# Mutations at the interface between a minibinder and a bacterial 2'-5' RNA ligase family protein

Target, a bacterial 2'-5' RNA ligase family protein: MHTCILTARLDKKSQTFFDDRRKLYFPAERNFLNAHLTLFHKLPDDPEVLLQLENVVRYSFIARVYGLKSIGNGVAYFIESKELQLLHRQLQQQCQSILIAQDRQTLRPHITIQNKVSVEKVKSLLTTLEPTFEPLNINIEGLDLWHYLDGPWSHYRYFPFQPSNPMLDKA

Starting binder, 65 residues: MRPATKEEVIEQAKHALEWEKGMISVEDLYIALDDDAMHYKLEDLFRGSPYKLIEKDGKKYLVPR

Backbone model:
Amino acid sequence: MHTCILTARLDKKSQTFFDDRRKLYFPAERNFLNAHLTLFHKLPDDPEVLLQLENVVRYSFIARVYGLKSIGNGVAYFIESKELQLLHRQLQQQCQSILIAQDRQTLRPHITIQNKVSVEKVKSLLTTLEPTFEPLNINIEGLDLWHYLDGPWSHYRYFPFQPSNPMLDKA
Amino acid sequence: MRPATKEEVIEQAKHALEWEKGMISVEDLYIALDDDAMHYKLEDLFRGSPYKLIEKDGKKYLVPR
């Protein structure tokens, strides 16, 4: 009955950046959510899953937003991060027996700002955004777990990473 | 607000496939379908549709039938 979603928590400035775009471009009548970077779409609300998430120990890390493109009926920003891929693979291995097929795939980290619109609106948005796009960094601060409510999500738990390693920040 | 029907999800897949010039990886297809994908097994979704799943070099793709 209880289905959970796991997302990566962005720093607040980055979260605001994507939220503003989602508010502008995602159809308001279909937009129940803030912008998000999903790691797992369907996890059981299970003490063993919570324990695995509590046991993740790592520093916050930078991920790179390297582009945006059409996803057919929408637009998403695409992200690269070695650390995020390693974390996702670790969690996949720990949860392998309970994952749905969608969550068994190799992670393609992305943040959707528009979906459920006509192809014409997608082309228009790309024409607006692509010419001035520049790659940017975002900080991944932890993991958010949500309850799925058949459209909207309800925040359930936050699992913070440790702040950035001072030795690495000076390098 | 109601869940997307099978036909609506197939229409989303069609547009994603067209953007990818007639061949889309399953990984990218899941991005396009987003939360609607978690309600279907892909094999069941496309059975009887103009599209089929294939395997090429160990990876799965959606293509026209």

The site spans target strands, loops and helices. Binder helix 1 lies along target Ser70, Gly72, Asn73 and the helix bearing Val119. Helix 2 meets target Ile71, Phe78, Arg108, His110 and the region around Gln102, while helix 3 reaches target Lys116 and Tyr148.

All structures and outcomes here are model predictions, and experiments might show different effects. Each round mutates the best binder so far, the incumbent, and is compared with it.

## Round 1: p.Glu20Val + p.Tyr30Leu + p.Ala37Leu

Binder Tyr30, in helix 2, rests against target Ala101, Gln102 and Gln105. Ala37 in helix 3 grazes Gln102, and Glu20 in helix 1 has no stable partner on the target.

The modelled interface deteriorates sharply. Both leucines meet target Gln102 and Val20 stays free, but position 30 loses Ala101 and Gln105. Leucine may cover this surface less well than a flat ring, although the mutations are not separated.

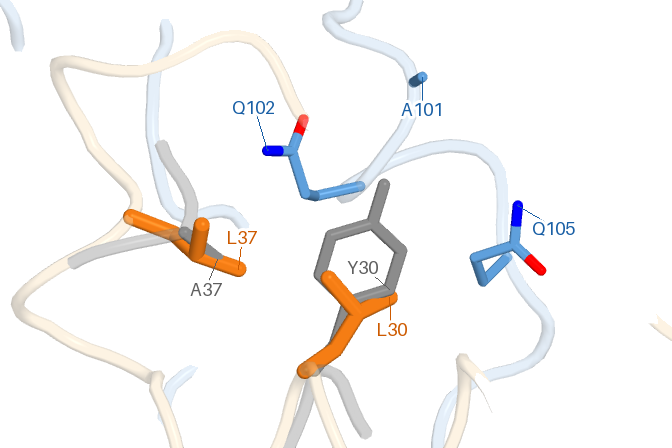
Binder p.Tyr30Leu + p.Ala37Leu with target Ala101, Gln102 and Gln105; old side chains are gray, new ones orange and target residues blue. Only one of the repeated predictions is pictured each time, with dashes for its possible hydrogen bonds; the discussion ignores those that don't recur across predictions.

## Round 2: p.Val26Thr + p.Glu27His + p.Asp28Gln

In binder helix 2, Asp28 forms a salt bridge with target Arg108. Val26 skims target Gln105, and Glu27 skims Gln105, Thr106 and Arg108.

With these mutations the modelled interface deteriorates. Binder His27 hydrogen-bonds to target Gln105, but Thr26 remains peripheral and Gln28 only brushes target Ser70. Losing the charge pair probably outweighs the new bonds.

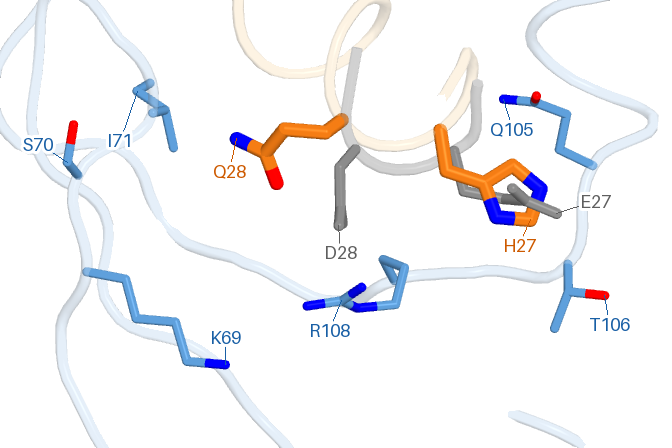
Binder p.Glu27His + p.Asp28Gln with target Ser70, Gln105 and Arg108.

## Round 3: p.Gln12Leu + p.Trp19Tyr + p.Val26Phe

In binder helix 1, Trp19 lies against target Ser70, Lys123 and Leu126, and Gln12 grazes target Asn73 and Lys116. Binder Val26 borders target Gln105.

The modelled interface is essentially unchanged, so the starting design remains the incumbent. Binder Tyr19 keeps only Ser70, Leu12 settles against Asn73 and Lys116, and Phe26 finds no partner. Elsewhere, binder Asp34 gains hydrogen bonds to target His110 and Thr112. Gains and losses may cancel.

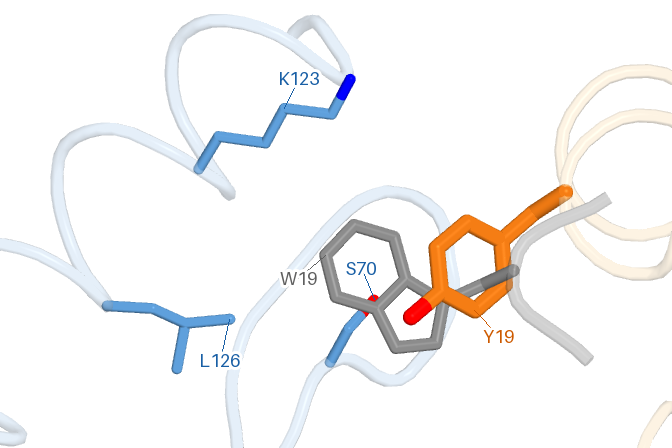
Binder p.Trp19Tyr with target Ser70, Lys123 and Leu126.

## Round 4: p.Pro3Val + p.His15Arg + p.Asp34Glu

Binder His15, in helix 1, contacts target Gly72 and Val119 and hydrogen-bonds to Asn73. In the binder's loops, Pro3 is unengaged and Asp34 makes a backbone hydrogen bond to target Gln102.

The modelled interface improves, and all three mutations carry forward. Glu34 keeps the backbone bond and adds hydrogen bonds to target Thr112 and Asn115, plausibly because an extra methylene extends the carboxylate's reach. Binder Val3 meets target Asp150, Arg15 lies against Asn73, and Trp19 gains a hydrogen bond to target Ser70. No single mutation can be credited.

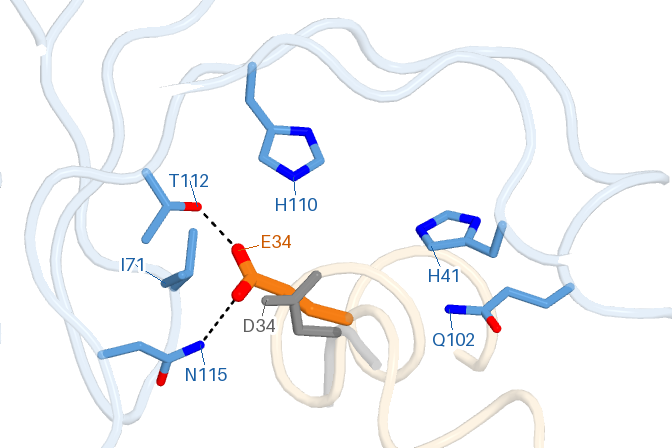
Binder p.Asp34Glu with target Gln102, His110, Thr112 and Asn115.

## Round 5: p.Arg2Asp + p.Ala16Phe + p.Asp28His

Binder loop residue Arg2 shares a main-chain hydrogen bond with target Asp150. Ala16 in helix 1 skims target Ile71, Gly72 and Asn73, while binder Asp28 pairs with target Arg108.

A large deterioration of the modelled interface follows. Phe16 presses on Gly72, His28 keeps only a hydrogen bond to Arg108, and Asp2 leaves Asp150, perhaps through charge repulsion. A new salt bridge from binder Glu27 to Arg108 does not rescue the design.

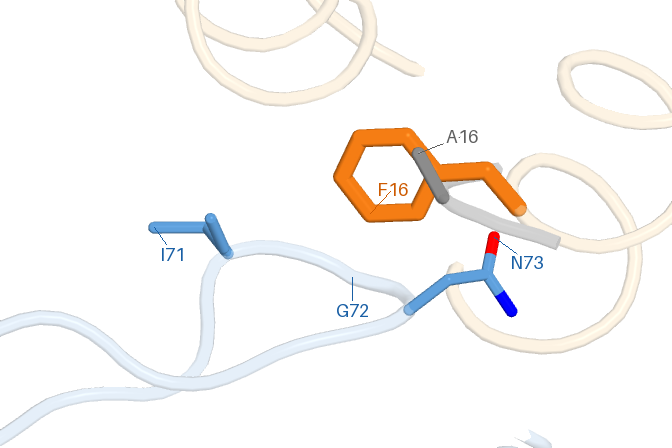
Binder p.Ala16Phe with target Ile71, Gly72 and Asn73.

## Round 6: p.Trp19Tyr + p.Ile31Val + p.Met38Gln

Binder Trp19 spans target Ser70, Gly72 and the helix from Val119 to Leu126. Ile31 in helix 2 sits among target Ile71, Phe78, Arg108 and His110. Met38 in helix 3 lies against target His41, Lys42 and Tyr148.

The modelled interface holds about level, and the incumbent stays. Tyr19 again retains only Ser70, while Val31 keeps the same neighbours. Gln38 contacts Lys42 and Tyr148 and hydrogen-bonds to the His41 backbone, which may offset lost packing.

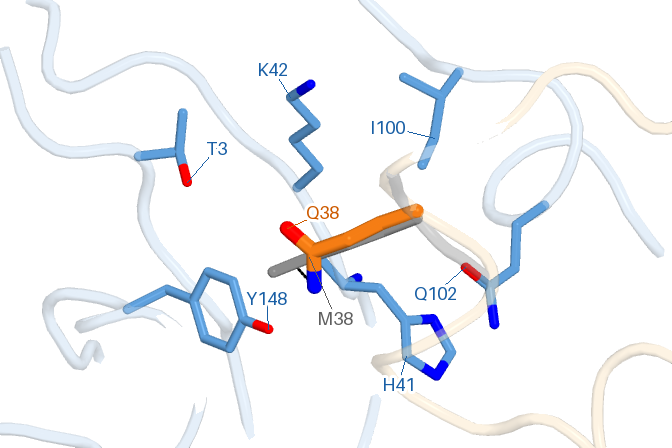
Binder p.Met38Gln with target His41, Lys42, Gln102 and Tyr148.

## Round 7: p.Met1Ile + p.Asp28Glu + p.Glu34Thr

The binder's terminal Met1 rests on target Phe32, its Asp28 pairs with target Arg108, and its Glu34 bonds to target Gln102, Thr112 and Asn115.

Here the modelled interface deteriorates markedly. Glu28 preserves the salt bridge, but Ile1 leaves Phe32 and the short Thr34 keeps only the backbone bond to Gln102. These losses are the likelier causes.

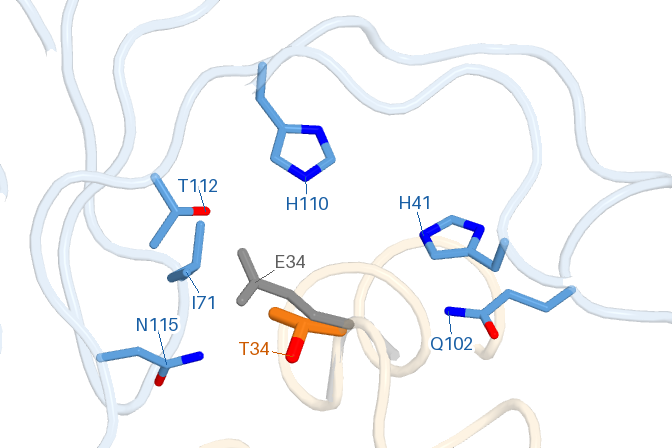
Binder p.Glu34Thr with target Gln102, Thr112 and Asn115.

## Round 8: p.Glu34His

Only binder Glu34 changes, the loop residue that hydrogen-bonds to target Thr112 and Asn115.

The modelled interface deteriorates steeply. His34 retains the backbone bond to target Gln102 but loses both of those partners, and binder Met38 comes away from target His41. This isolates the value of glutamate, whose flexible carboxylate probably accepts hydrogen bonds in a geometry that imidazole cannot match.

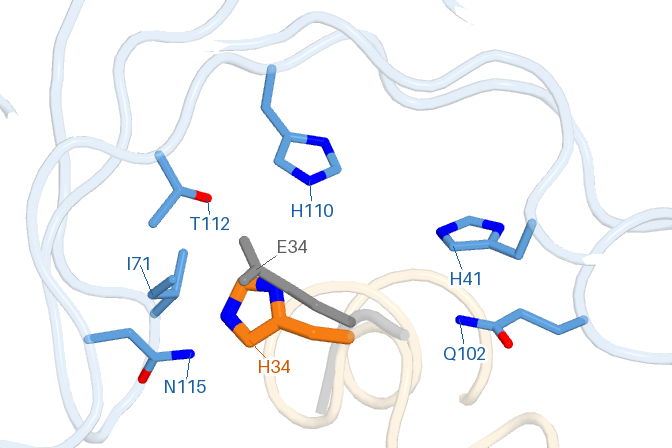
Binder p.Glu34His with target His41, Gln102, Thr112 and Asn115.

## Round 9: p.Val3Ile + p.Tyr30His + p.Glu34Asn

Binder Val3 contacts target Asp150, and binder Tyr30 covers target Ala101, Gln102 and Gln105. Glu34 links the binder to target Thr112 and Asn115.

The result is a much poorer modelled interface. Ile3 only grazes Asp150, and His30 hydrogen-bonds to Gln105 but loses Ala101. Asn34 keeps just its backbone bond, so the loss seen in round 8 probably contributes again.

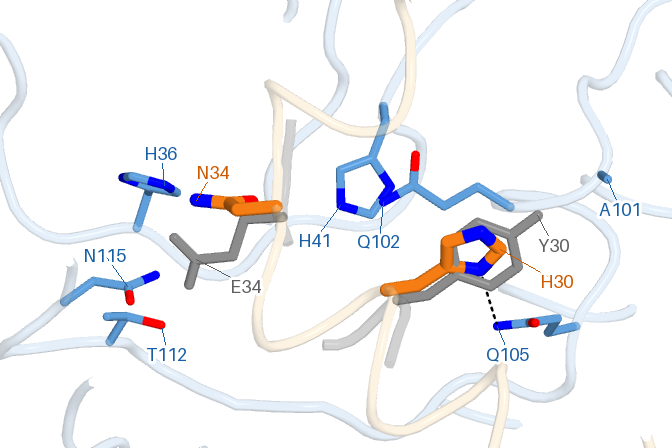
Binder p.Tyr30His + p.Glu34Asn with target Ala101, Gln102, Gln105, Thr112 and Asn115.

## Round 10: p.Tyr30Glu

An acidic side chain replaces the ring of binder Tyr30, which lies across target Ala101, Gln102 and Gln105.

On this mutation alone, the modelled interface deteriorates greatly. Glu30 retains only Gln102, and binder Met38 loses target His41 and its backbone bond to Gln102. The ring appears to provide broad coverage and may also help seat neighbouring helix 3.

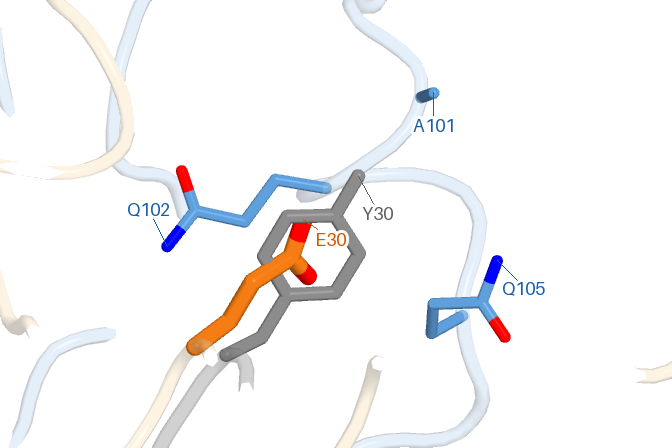
Binder p.Tyr30Glu with target Ala101, Gln102 and Gln105.

## Round 11: p.Glu20Tyr

Binder Glu20, in helix 1, makes no lasting contact with the target.

With tyrosine here the modelled interface improves, giving a new incumbent. Tyr20 only brushes target Ser70, Ile71 and Gly72, while binder Tyr30 gains a backbone hydrogen bond to target Gln102. Such light contacts do not fully explain the gain; the ring may shelter the interface edge or steady the binder.

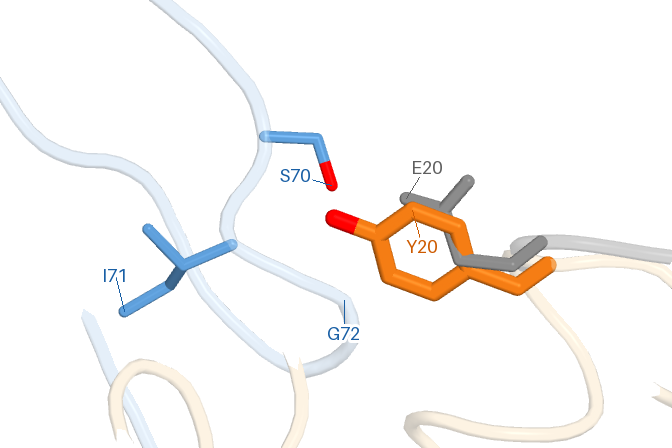
Binder p.Glu20Tyr with target Ser70, Ile71 and Gly72.

## Round 12: p.Glu18Leu + p.Tyr30Arg + p.Asp36Glu

Binder Glu18, in helix 1, contacts target Val119 near the like-charged Glu120. Binder Tyr30 covers target Ala101, Gln102 and Gln105, and Asp36 in helix 3 forms a salt bridge with target Lys116.

The modelled interface deteriorates severely. Leu18 removes the charge opposition but scarcely reaches Val119. Arg30 keeps the same neighbours, trading the Gln102 backbone bond for a bond to Gln105, and Glu36 preserves the salt bridge. Binder Arg2 and Met38 lose target Asp150 and Thr3, respectively. The contacts point to no clear cause.

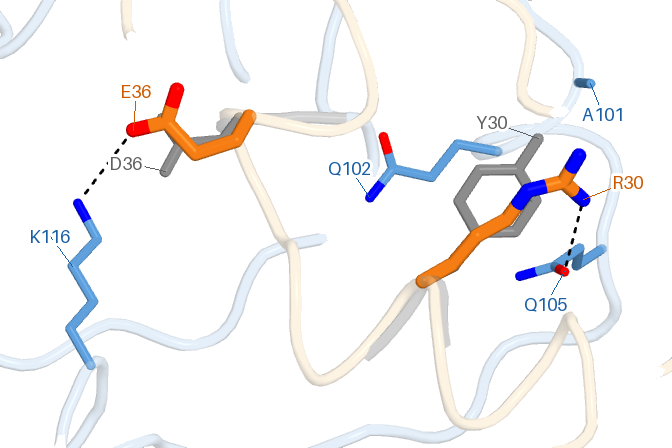
Binder p.Tyr30Arg + p.Asp36Glu with target Ala101, Gln102, Gln105 and Lys116.

## Round 13: p.Trp19Glu + p.Val26Leu + p.Met38Lys

Binder Trp19 stretches from target Ser70 and Gly72 to Val119, Val122, Lys123 and Leu126. Binder Val26 borders target Gln105, and binder Met38 contacts target Thr3, His41, Lys42 and Tyr148.

This combination leaves the modelled interface far worse. Glu19 holds Ser70 and Gly72 but loses the target helix, and Leu26 stays peripheral. Lys38 keeps His41 and Tyr148 but loses Thr3 and Lys42. Charge probably suits neither spot: the helix face is largely nonpolar, and Lys42 could repel another lysine.

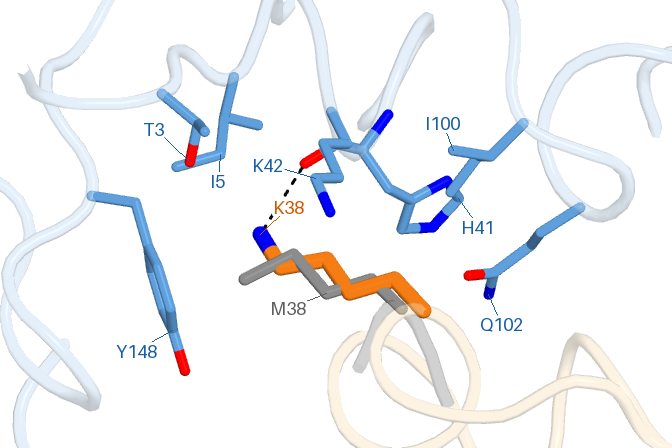
Binder p.Met38Lys with target Thr3, His41, Lys42 and Tyr148.

## Round 14: p.Met23Leu

Binder Met23 occupies a loop and has no persistent target partner.

Little changes in the modelled interface, and the mutation is not kept. Leu23 is equally unengaged, which probably explains the neutral result.

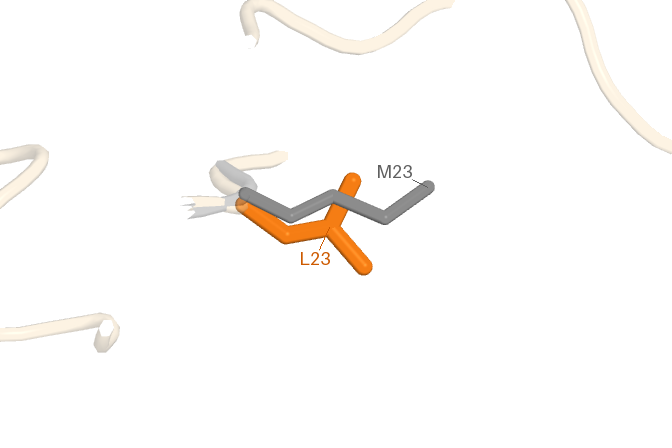
Binder p.Met23Leu, with no target residue near enough to draw.

## Round 15: p.Ile24Val

Ile24, in the same binder loop, also lacks a regular target contact.

The modelled interface is comparable, so the incumbent stands. Val24 remains off the interface. Contacts appear elsewhere, including binder Arg15 with target Lys116 and Val117, without evident benefit.

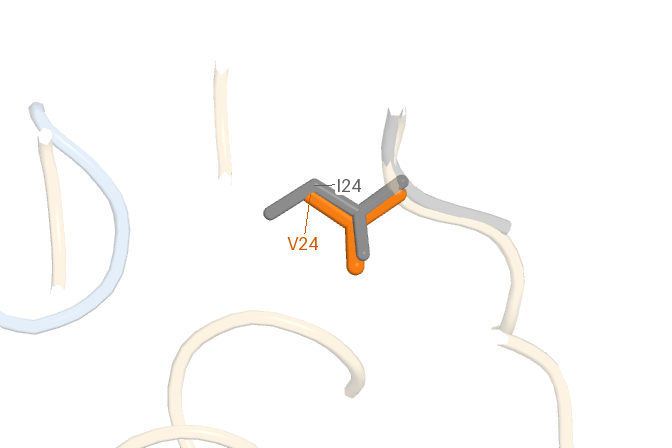
Binder p.Ile24Val, with no target residue within drawing range.

## Round 16: p.Val9Ile + p.Arg15Tyr + p.Ile31Leu

In binder helix 1, Val9 is unengaged, and Arg15 only skims target Gly72, Asn73 and Lys116 through Val119. Binder Ile31 now contacts target Ile71, Arg108 and His110.

The modelled interface improves, and all three mutations are kept. Tyr15 lies against Val117 and Ser118, Leu31 exchanges target Ile71 for Phe78, and Ile9 stays free. Binder Gln12 and the Ala32 backbone gain hydrogen bonds to target Asn73, although Glu34 loses its bond to target Asn115 and Tyr30 its backbone bond to target Gln102. Better packing at positions 15 and 31 is a plausible reason, but neither is isolated.

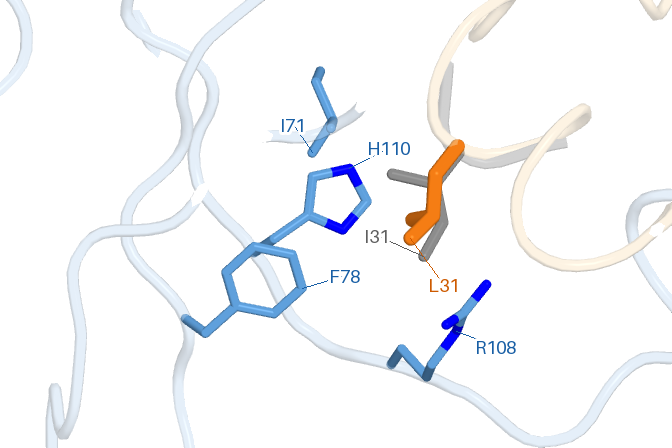
Binder p.Ile31Leu with target Ile71, Phe78, Arg108 and His110.

## The final design

The round 16 design is the best overall, with a modelled interface greatly improved over the start. It carries p.Pro3Val + p.Val9Ile + p.His15Tyr + p.Glu20Tyr + p.Ile31Leu + p.Asp34Glu.

Final binder: MRVATKEEIIEQAKYALEWYKGMISVEDLYLALEDDAMHYKLEDLFRGSPYKLIEKDGKKYLVPR

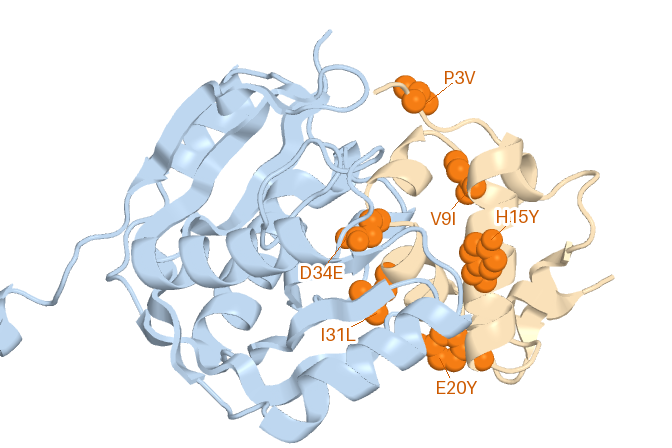
The final complex, with the target pale blue, the binder pale orange and side chains that differ from the start as orange spheres.

## What the target wants from a binder

The predictions most clearly favor three binder residues, each tested singly: glutamate at 34, reaching target Thr112; tyrosine at 30, lying over target Gln102 and Gln105; and tyrosine over glutamate at 20, on the interface edge.

Evidence from combined mutations favors an aromatic ring at binder position 15, beside target Val117 and Ser118, and an aliphatic side chain at 31, against target Phe78, Arg108 and His110. The best design also keeps acids at 28 and 36, opposite target Arg108 and Lys116. Binder Trp19 and Met38 supply broad packing, although tyrosine and glutamine, respectively, are tolerated in combination.

The predictions disfavor histidine at 34 and glutamate at 30. Less certainly, because other mutations accompany them, they disfavor threonine or asparagine at 34, leucine, histidine or arginine at 30, loss of the acid at 28, glutamate at 19 and lysine at 38. Conservative swaps at binder loop positions 23 and 24 bring no predicted gain.